# Substitutions in an antibody Fv against MJ0652

A helix-borne tyrosine, flanked by acidic residues, marked the site studied on the probable RNA-binding protein MJ0652 of *Methanocaldococcus jannaschii*.

Target sequence: MVIFMTEEQKRKLTGKMKRMLRAKAHHLEPVVWVGKEGSEKVIKEVDRQLKERGLIKVKVRKAALLYEDKYEIAEKLAKACDAEVVSVVGHVITLFRPREGWKKYLAKKPKKKVKKDEKIIELFEKFKKKAVKE

Starting Fv: VH: EVQLVQSGAEVKKPGSSVKVSCKASGGTFSSLTISWVRQAPGQGLEWMGVIYHRVGRTNYAQKFQGRVTITADESTSTAYMELSSLRSEDTAVYYCARTNFGGHHLQYWGQGTLVTVSS VL: NFMLTQPHSVSESPGKTVTISCTRSSGSIRDILVQWYQQRPGSAPTTVIYENSKRQSGVPDRFSGSIDSSSNSASLTISGLKTEDEADYYCQSNDYDKGLTVFGGGTKLTVL

In silico complex, binder last:
């Protein structure tokens, strides 16, 4: 039952997909920098770059590390921009958000192939309402 | 306002394992970046490790490397800490804690979970 | 990585001022940000000071934090001591490159 699955799944990317994206990102240059003013200041620019490119690098300057560790920066940017973290290497964070949207990248549970059900939409909307309440 | 609610107290035998849960709620729906800190009776705070769930990264204090496993389930907004091969010295209150957005301090603390390891 | 060293205990009379130190073992105190937590018996820690000198919301002005490069230490200062200030106090910081958290050993404050 695909409809029972929420739009926000635990795993958006497989390990194979992450490896392919790391390979594609290898030659990319950073397009966003996080400085001492923090990751929150760059959320809009990260969103814009992901909308345009889908796969980007974000460089963390040393001054930012007094205020946020690099893993927290990666968490916050990925959450705020609905992106996946492909890698964190040194002070460089690689983010991915498919320009065509996440639907074809949703991880599927074993039960997804055997059923289709329009009534599951109601349950799916219930999950969305719960997530918004937070 | 973020709230962290932990599972109840446990009594364990030496050599067994314990798994403590920490459910996050309230505030903006946020990442499950959760640290675990324990405190033995009459002793100080001892940091055990942290999970950065969306990054897929876990960092452990060297003392606990190999015995502790920290995990998270984003769908339930719950983090878990499992400590194996328990000894009497592991008797402590176990806290989960979380940083505020943009900070390095542990602003939000769970109520604590007493784990008693005895024969 | 580094250690944070605190005195085991300090005591002072109501109305007086006490200072609790937190000394960094290696590397400069200026290269980290220090937090201070208060813990009363049976309770989880609560934040008093963060980022060296900023007071958490709801914390009285009589609590202040500072750092001193010459002694390589941070300090929590509590003026106008009240009996309710009797608690354990912990300093904390991070090894930012490794993503590790470091606590001081804690200081028991007794208000006599």
């Amino acid at each position: 039952m695909v409809i029972f699955m929420t739009e926000e799944q635990k795993r958006k990317l497989t390990g194979k997909m992450k490896r392919m994206l790391r390979a594609k990102a290898h030659h990319l240059e950073p397009v966003v920098w996080v400085g001492k003013e923090g990751s929150e200041k760059v959320i809009k620019e990260v969103d814009r770059q992901l909308k345009e490119r889908g796969l980007i690098k974000v460089k963390v300057r040393k001054a930012a590390l007094l205020y946020e560790d690099k893993y927290e920066i990666a968490e916050k940017l990925a959450k705020a921009c609905d992106a996946e973290v492909v890698s964190v290497v040194g002070h460089v964070i690689t983010l991915f958000r498919p320009r065509e949207g996440w639907k074809k990248y949703l991880a599927k549970k074993p039960k997804k192939k055997v059923k289709k059900d329009e009534k599951i939409i109601e349950l799916f909307e219930k999950f969305k309402k719960k997530a918004v309440k937070e | 306002e973020v709230q962290l609610v932990q599972s109840g107290a446990e009594v364990k035998k030496p050599g067994s394992s314990v798994k403590v849960s920490c459910k996050a709620s309230g505030g903006t729906f946020s990442s499950l970046t959760i640290s675990w800190v324990r405190q033995a009776p009459g002793q100080g705070l001892e940091w055990m490790g942290v999970i950065y769930h969306r990054v897929g990264r876990t960092n452990y204090a060297q003392k606990f490397q190999g015995r502790v496993t920290i995990t998270a389930d984003e769908s339930t907004s719950t983090a878990y800490m499992e400590l194996s091969s328990l000894r009497s010295e592991d008797t402590a209150v176990y806290y989960c804690a979380r940083t505020n957005f943009g900070g390095h301090h542990l602003q939000y603390w769970g109520q604590g979970t007493l784990v008693t390891v005895s024969s | 990585n580094f250690m944070l060293t605190q005195p085991h205990s300090v005591s002072e009379s109501p109305g007086k001022t006490v200072t609790i130190s937190c000394t960094r073992s290696s590397g400069s105190i200026r290269d980290i940000l220090v937090q201070w937590y208060q813990q009363r018996p049976g309770s989880a820690p609560t934040t008093v000071i963060y980022e060296n000198s900023k007071r958490q919301s709801g914390v009285p002005d009589r609590f202040s934090g500072s750092i001193d490069s010459s002694s390589n230490s941070a300090s929590l200062t509590i003026s106008g001591l009240k009996t309710e200030d009797e608690a354990d106090y912990y300093c904390q910081s991070n090894d930012y490159d490794k993503g590790l958290t470091v606590f001081g050993g804690g200081t028991k404050l007794t208000v006599l």

All structures and binding effects were predicted computationally, not measured. Binder residues are labelled HC (heavy chain) or LC (light chain) and numbered sequentially along each chain; unlabelled residues belong to the target. Each round modified the reference, the best design so far, and was compared with it.

## Round 1

HC histidine 53 to lysine was combined with HC glycine 102 to glutamate. The histidine backbone had hydrogen-bonded to Glu75, while the glycine grazed Tyr67, Glu68 and Lys76. The variant ranked worse than the start and could not be placed reliably. A carboxylate near Glu68 may have been repelled.

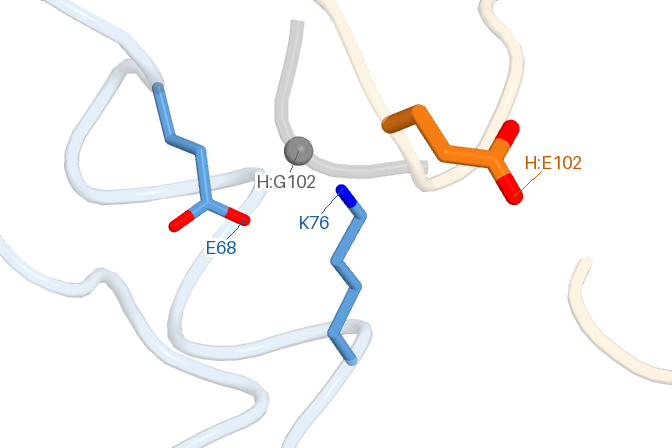
HC glycine 102 (gray) to glutamate (orange), with target Glu68 and Lys76 (blue). In every panel, a dashed line is a polar contact in that particular model; only those that persist from model to model count as bonds in the text.

## Round 2

HC threonine 99 to arginine replaced a residue that scarcely reached Glu72. The predicted effect was positive, and the variant became the reference. Arginine formed salt bridges with Asp69 and Glu72, probably because it had both the length and the charge to engage them.

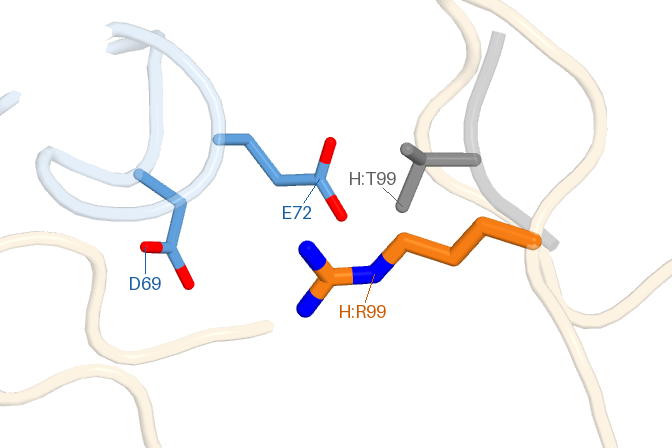
HC threonine 99 to arginine, with Asp69 and Glu72.

## Round 3

HC phenylalanine 101 to tyrosine and HC glycine 102 to arginine altered residues that had brushed Lys79 and Lys76, respectively. The pair ranked far better and was carried forward. Tyrosine packed against Glu40 and Lys76, and arginine formed a salt bridge with Glu40. Fuller engagement of CDR-H3 plausibly helped, although neither substitution was isolated.

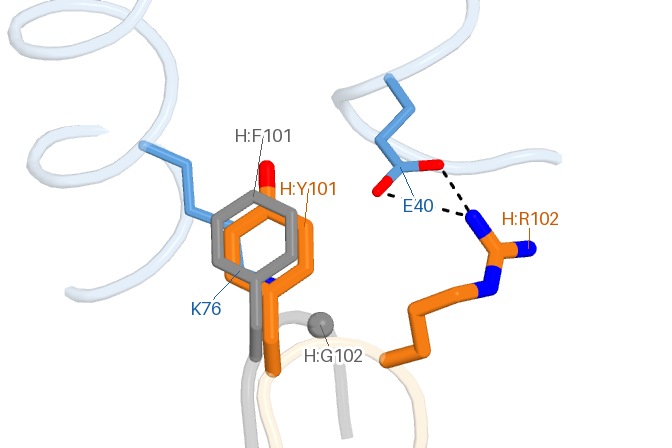
HC phenylalanine 101 to tyrosine and HC glycine 102 to arginine, with Glu40 and Lys76.

## Round 4

HC arginine 54 to phenylalanine accompanied HC histidine 104 to leucine. The arginine had paired with Glu8 and Glu84 and lain against Ala78 and Lys79; the histidine touched Glu68. Together they were predicted to be neutral. In a shifted pose, phenylalanine covered Glu75, Ala78, Lys79 and Val85, and leucine spanned Leu66 to Asp69. New packing may have offset lost polar contacts.

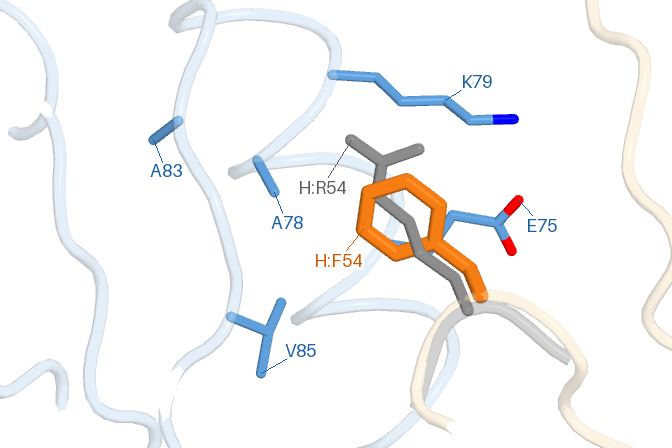
HC arginine 54 to phenylalanine, with Glu75, Ala78, Lys79 and Val85.

## Round 5

HC histidine 104 to leucine, beside Glu68, was next made alone. It was predicted to be deleterious. Leucine contacted Glu68 and Glu72, and HC Arg99 lost its Glu72 salt bridge. A nonpolar group probably suited this acidic patch poorly, suggesting that HC Phe54 had compensated in round 4.

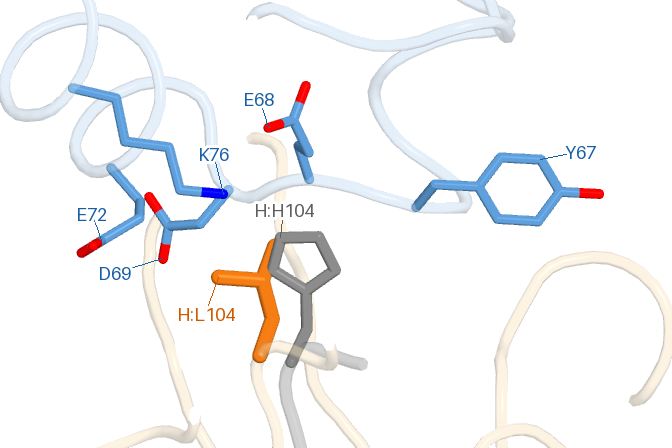
HC histidine 104 to leucine, with Glu68, Asp69 and Glu72.

## Round 6

HC arginine 102 to histidine was paired with LC tyrosine 96 to aspartate. The arginine had bridged to Glu40, and the tyrosine lay along Leu65 to Asp69. The variant was predicted to bind worse. Histidine made only a hydrogen bond to Glu40, and aspartate sat near Asp69, so weaker attraction or new repulsion could have contributed.

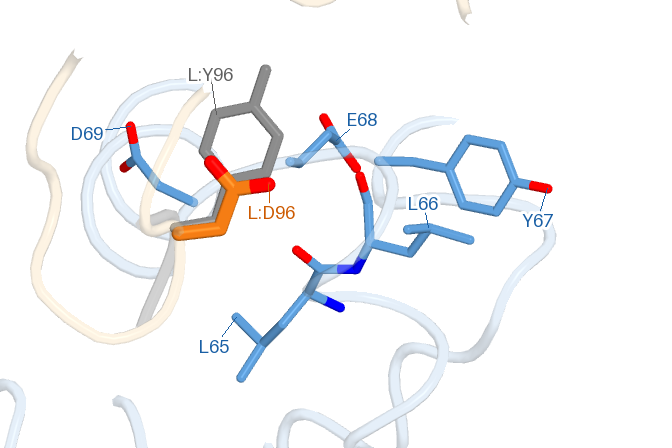
LC tyrosine 96 to aspartate, with Leu65 to Asp69.

## Round 7

HC arginine 54 to isoleucine and HC tyrosine 101 to glycine replaced the partners of Glu8 and Glu84, and of Glu40 and Lys76, respectively. The ranking hardly moved. Backbone hydrogen bonds to Glu75 and Lys76 persisted, while HC Arg102 lost its Glu40 salt bridge. That bridge and both original side chains appeared dispensable.

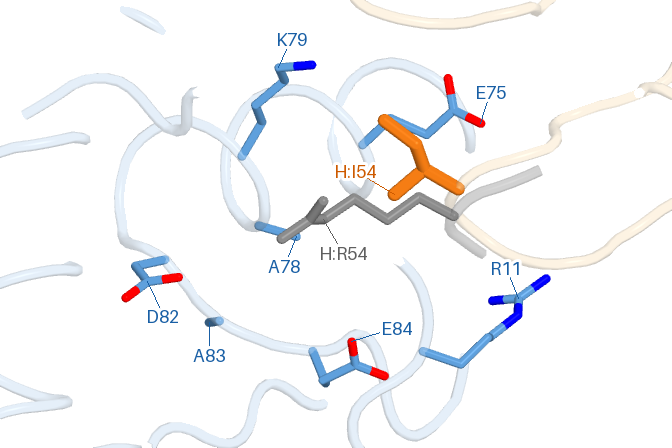
HC arginine 54 to isoleucine, with Arg11, Glu75 and Glu84.

## Round 8

HC valine 55 to tryptophan came with LC glycine 99 to histidine. The valine had nestled among Tyr71, Ala74, Glu75 and Val85; the glycine skimmed Asp69 and Tyr71. The predicted effect was strongly negative. Tryptophan additionally reached Val88 and histidine hydrogen-bonded to Asp69, but the pose moved, and HC Tyr52 and HC His53 lost contacts with Glu75. Added bulk may have displaced CDR-H2.

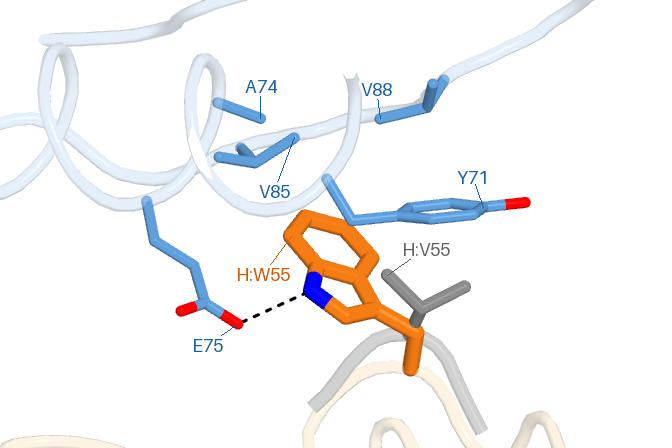
HC valine 55 to tryptophan, with Tyr71, Val85 and Val88.

## Round 9

HC tyrosine 52 to isoleucine and HC valine 55 to asparagine changed two residues resting against Tyr71 and Glu75; the tyrosine had also hydrogen-bonded to Asp69. This variant ranked far worse. Its placement was uncertain, so disrupted packing around Tyr71 remained a tentative explanation.

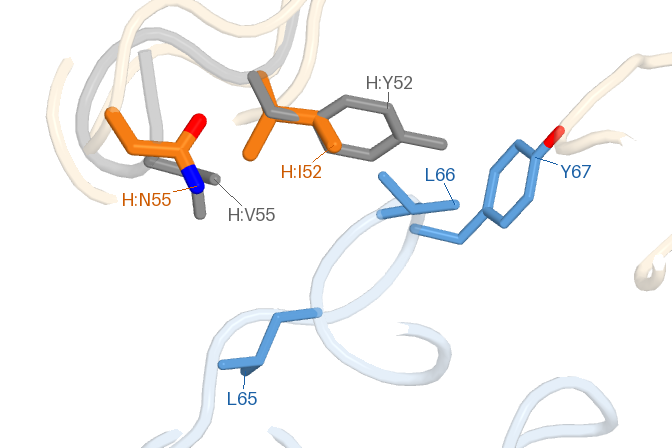
HC tyrosine 52 to isoleucine and HC valine 55 to asparagine, with Leu65, Leu66 and Tyr67.

## Round 10

HC arginine 99 to isoleucine was combined with LC valine 34 to isoleucine. The arginine had bridged Asp69 and Glu72, whereas the valine lacked consistent target contact. Predicted binding was far worse, and no dependable pose emerged. Losing the salt bridges was the likelier cause, although the LC substitution could have contributed.

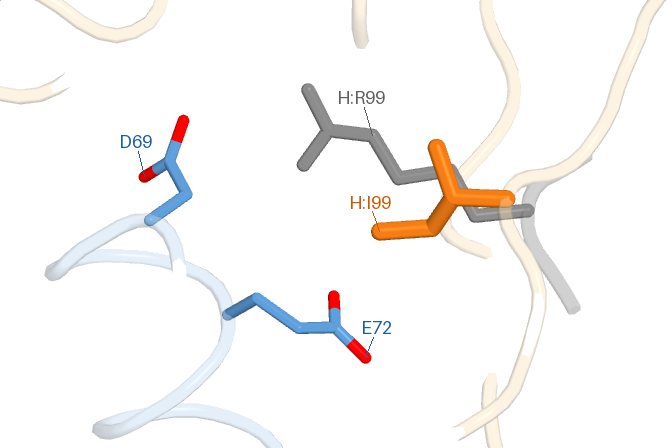
HC arginine 99 to isoleucine, with Asp69 and Glu72.

## Round 11

HC tyrosine 101 to arginine joined HC histidine 104 to leucine. The tyrosine had contacted Glu40 and Lys76, and the histidine Glu68. The pair ranked worse. The new arginine paired with Glu40, and leucine lay along Tyr67 to Asp69. Given round 5, the leucine could have accounted for the decline.

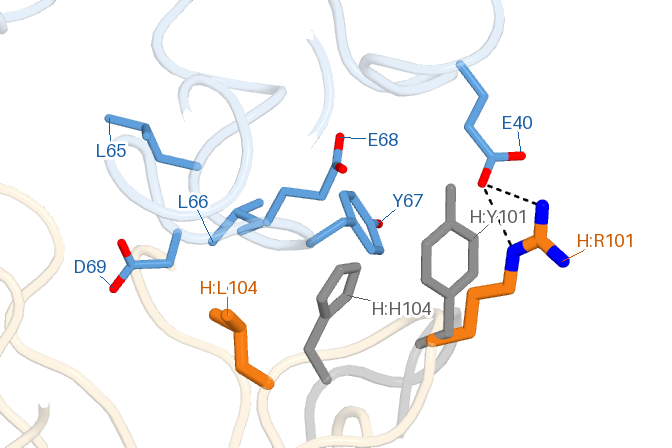
HC tyrosine 101 to arginine and HC histidine 104 to leucine, with Glu40 and Leu65 to Asp69.

## Round 12

HC arginine 54 to phenylalanine was made with HC asparagine 100 to proline. The arginine had paired with Glu8 and Glu84 but sat near Arg11; the asparagine had no stable contact. The combination was predicted to be beneficial and became the reference. The Fv shifted, with phenylalanine against Glu75, Ala78, Lys79 and Val85, and CDR-H1 gaining contacts to Glu75 and Lys79. Proline only grazed Glu134. Nonpolar packing and a stiffer CDR-H3 may both have helped.

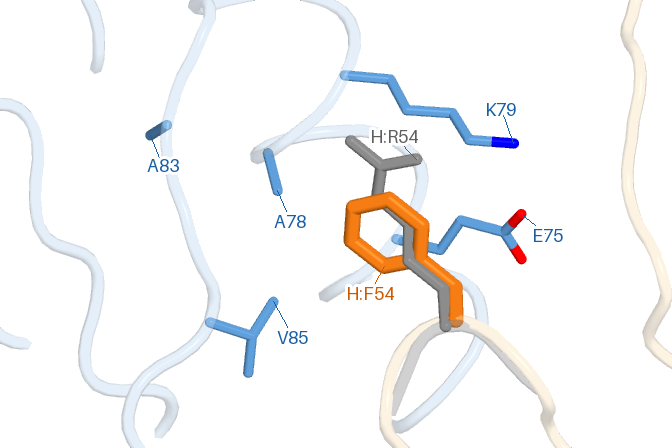
HC arginine 54 to phenylalanine, with Glu75, Ala78, Lys79 and Val85.

## Round 13

HC valine 55 to leucine lengthened a side chain touching Tyr71 and Val85. The predicted effect was neutral. Leucine kept both contacts despite a change in pose, suggesting room for a slightly larger aliphatic group.

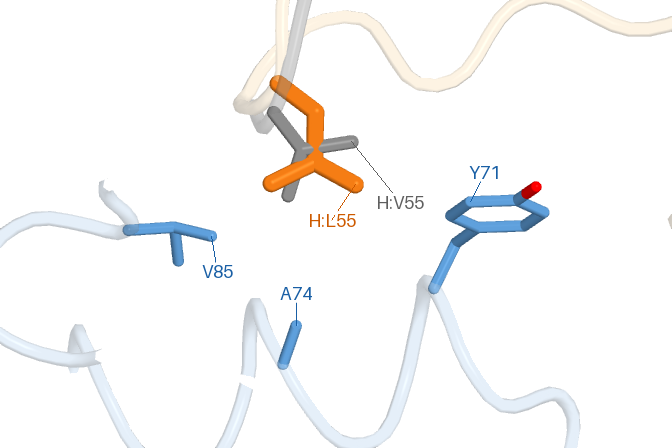
HC valine 55 to leucine, with Tyr71, Ala74 and Val85.

## Round 14

HC phenylalanine 29 to leucine accompanied HC serine 31 to phenylalanine. The original ring had touched Glu75, Lys76 and Lys79, and the serine hydrogen-bonded to Glu75. The variant ranked about level with the reference. Leucine made no lasting contact, but the new phenylalanine met Glu72 and Glu75, perhaps balancing the loss.

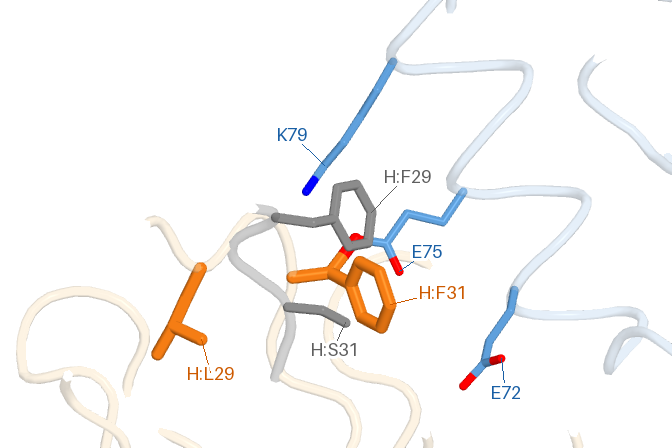
HC phenylalanine 29 to leucine and HC serine 31 to phenylalanine, with Glu72, Glu75 and Lys79.

## Round 15

HC serine 31 to tyrosine and HC tyrosine 101 to lysine altered partners of Glu75 and Lys76, respectively. Predicted binding was essentially unchanged. In an adjusted pose, the new tyrosine hydrogen-bonded to Glu72, and lysine retained the backbone bond to Lys76. That bond requires no particular side chain, which may explain the tolerance.

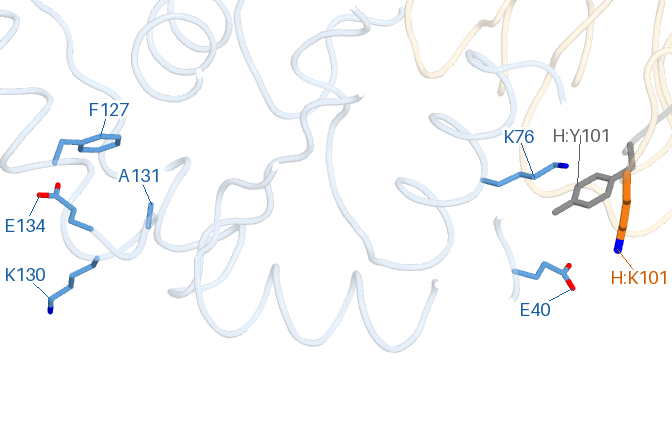
HC tyrosine 101 to lysine, with Glu40, Lys76 and Glu134.

## Round 16

HC phenylalanine 54 to alanine was paired with HC tyrosine 101 to glutamate. The phenylalanine had covered Glu75, Ala78, Lys79 and Val85, and the tyrosine Lys76. The pair was predicted to be neutral. Alanine touched only Glu75, while glutamate kept the backbone bond to Lys76 but approached Glu40. These contacts did not explain the absence of a penalty.

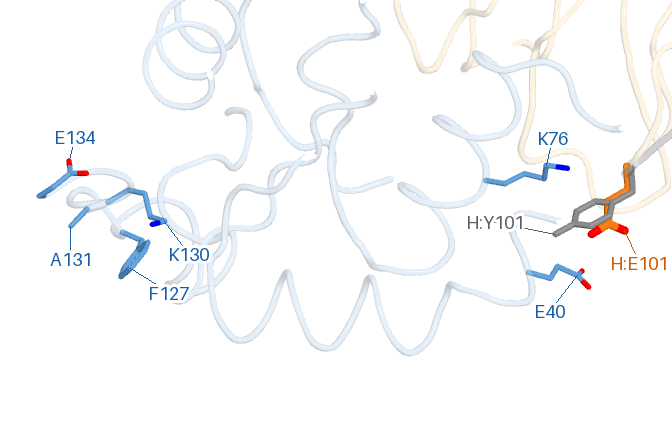
HC tyrosine 101 to glutamate, with Glu40, Lys76 and Lys130.

## Round 17

HC tyrosine 101 to phenylalanine came with HC histidine 104 to proline. The tyrosine had touched Lys76; the histidine bonded to the Leu65 backbone and lay along Tyr67 to Asp69. The predicted effect was negative. Phenylalanine retained Lys76, but proline merely brushed Leu66 and Tyr67, and HC Arg99 lost its Asp69 salt bridge. Proline, which cannot donate a hydrogen bond, may have loosened the loop's hold.

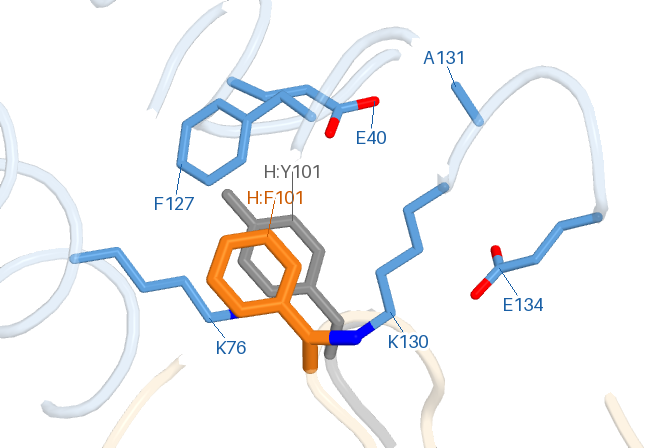
HC tyrosine 101 to phenylalanine, with Lys76, Phe127 and Lys130.

## Round 18

HC histidine 104 to arginine and LC tyrosine 96 to asparagine replaced residues lying against Tyr67 to Asp69, and Leu65 and Leu66, respectively. The variant ranked worse. Arginine paired with Glu72 but neared Lys76, asparagine bonded to the Leu65 and Leu66 backbone, and the pose changed. Repulsion or lost aromatic packing may have outweighed the new bonds.

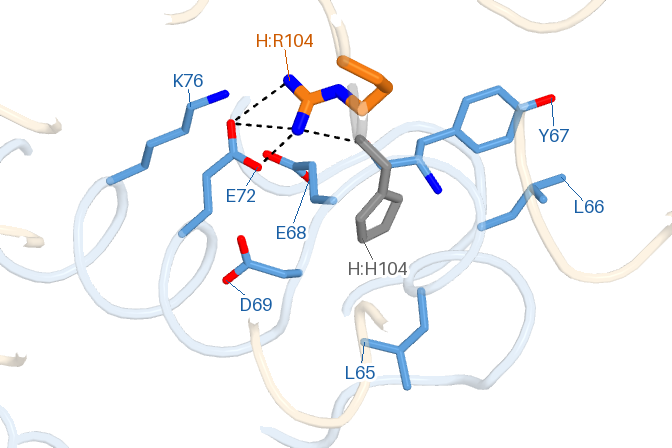
HC histidine 104 to arginine, with Tyr67, Glu72 and Lys76.

## Round 19

LC tyrosine 96 to methionine exchanged the ring contacting Leu65 and Leu66 for a flexible chain. The variant was predicted to bind far worse. Methionine touched Leu65, Glu68 and Asp69 but not Leu66, and CDR-H1 lost contacts as the Fv moved. The ring probably helped to orient the binder.

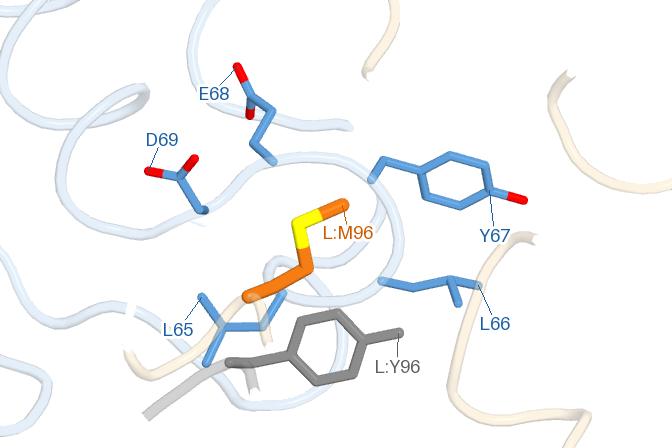
LC tyrosine 96 to methionine, with Leu65 to Asp69.

## Final design and site preferences

The round 12 variant was best overall and ranked far better than the start. It carried HC Phe54, HC Arg99, HC Pro100, HC Tyr101 and HC Arg102, and its interface was predicted with confidence.

Final Fv: VH: EVQLVQSGAEVKKPGSSVKVSCKASGGTFSSLTISWVRQAPGQGLEWMGVIYHFVGRTNYAQKFQGRVTITADESTSTAYMELSSLRSEDTAVYYCARRPYRGHHLQYWGQGTLVTVSS VL: NFMLTQPHSVSESPGKTVTISCTRSSGSIRDILVQWYQQRPGSAPTTVIYENSKRQSGVPDRFSGSIDSSSNSASLTISGLKTEDEADYYCQSNDYDKGLTVFGGGTKLTVL

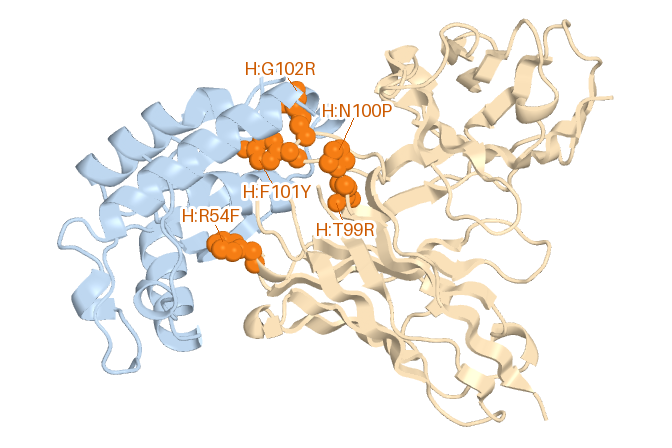
The final complex, with the target pale blue, the binder pale orange and substituted side chains as orange spheres.

The predictions favored arginine at HC 99 against Asp69 and Glu72, histidine at HC 104 beside Glu68, and tyrosine at LC 96 against Leu65 and Leu66, each supported by a single substitution. Less directly, they favored HC Tyr52 and a modest aliphatic residue at HC 55 around Tyr71, and arginine at HC 102 near Glu40 or Glu68. HC Phe54 was favored together with HC Pro100, although HC 54, like HC 31 and HC 101, tolerated varied side chains in paired substitutions.

The predictions disfavored aliphatic residues at HC 99 or HC 104 and loss of the LC Tyr96 ring. On paired evidence alone, they also argued against acidic residues at HC 102 or LC 96, and bulky or polar ones at HC 55.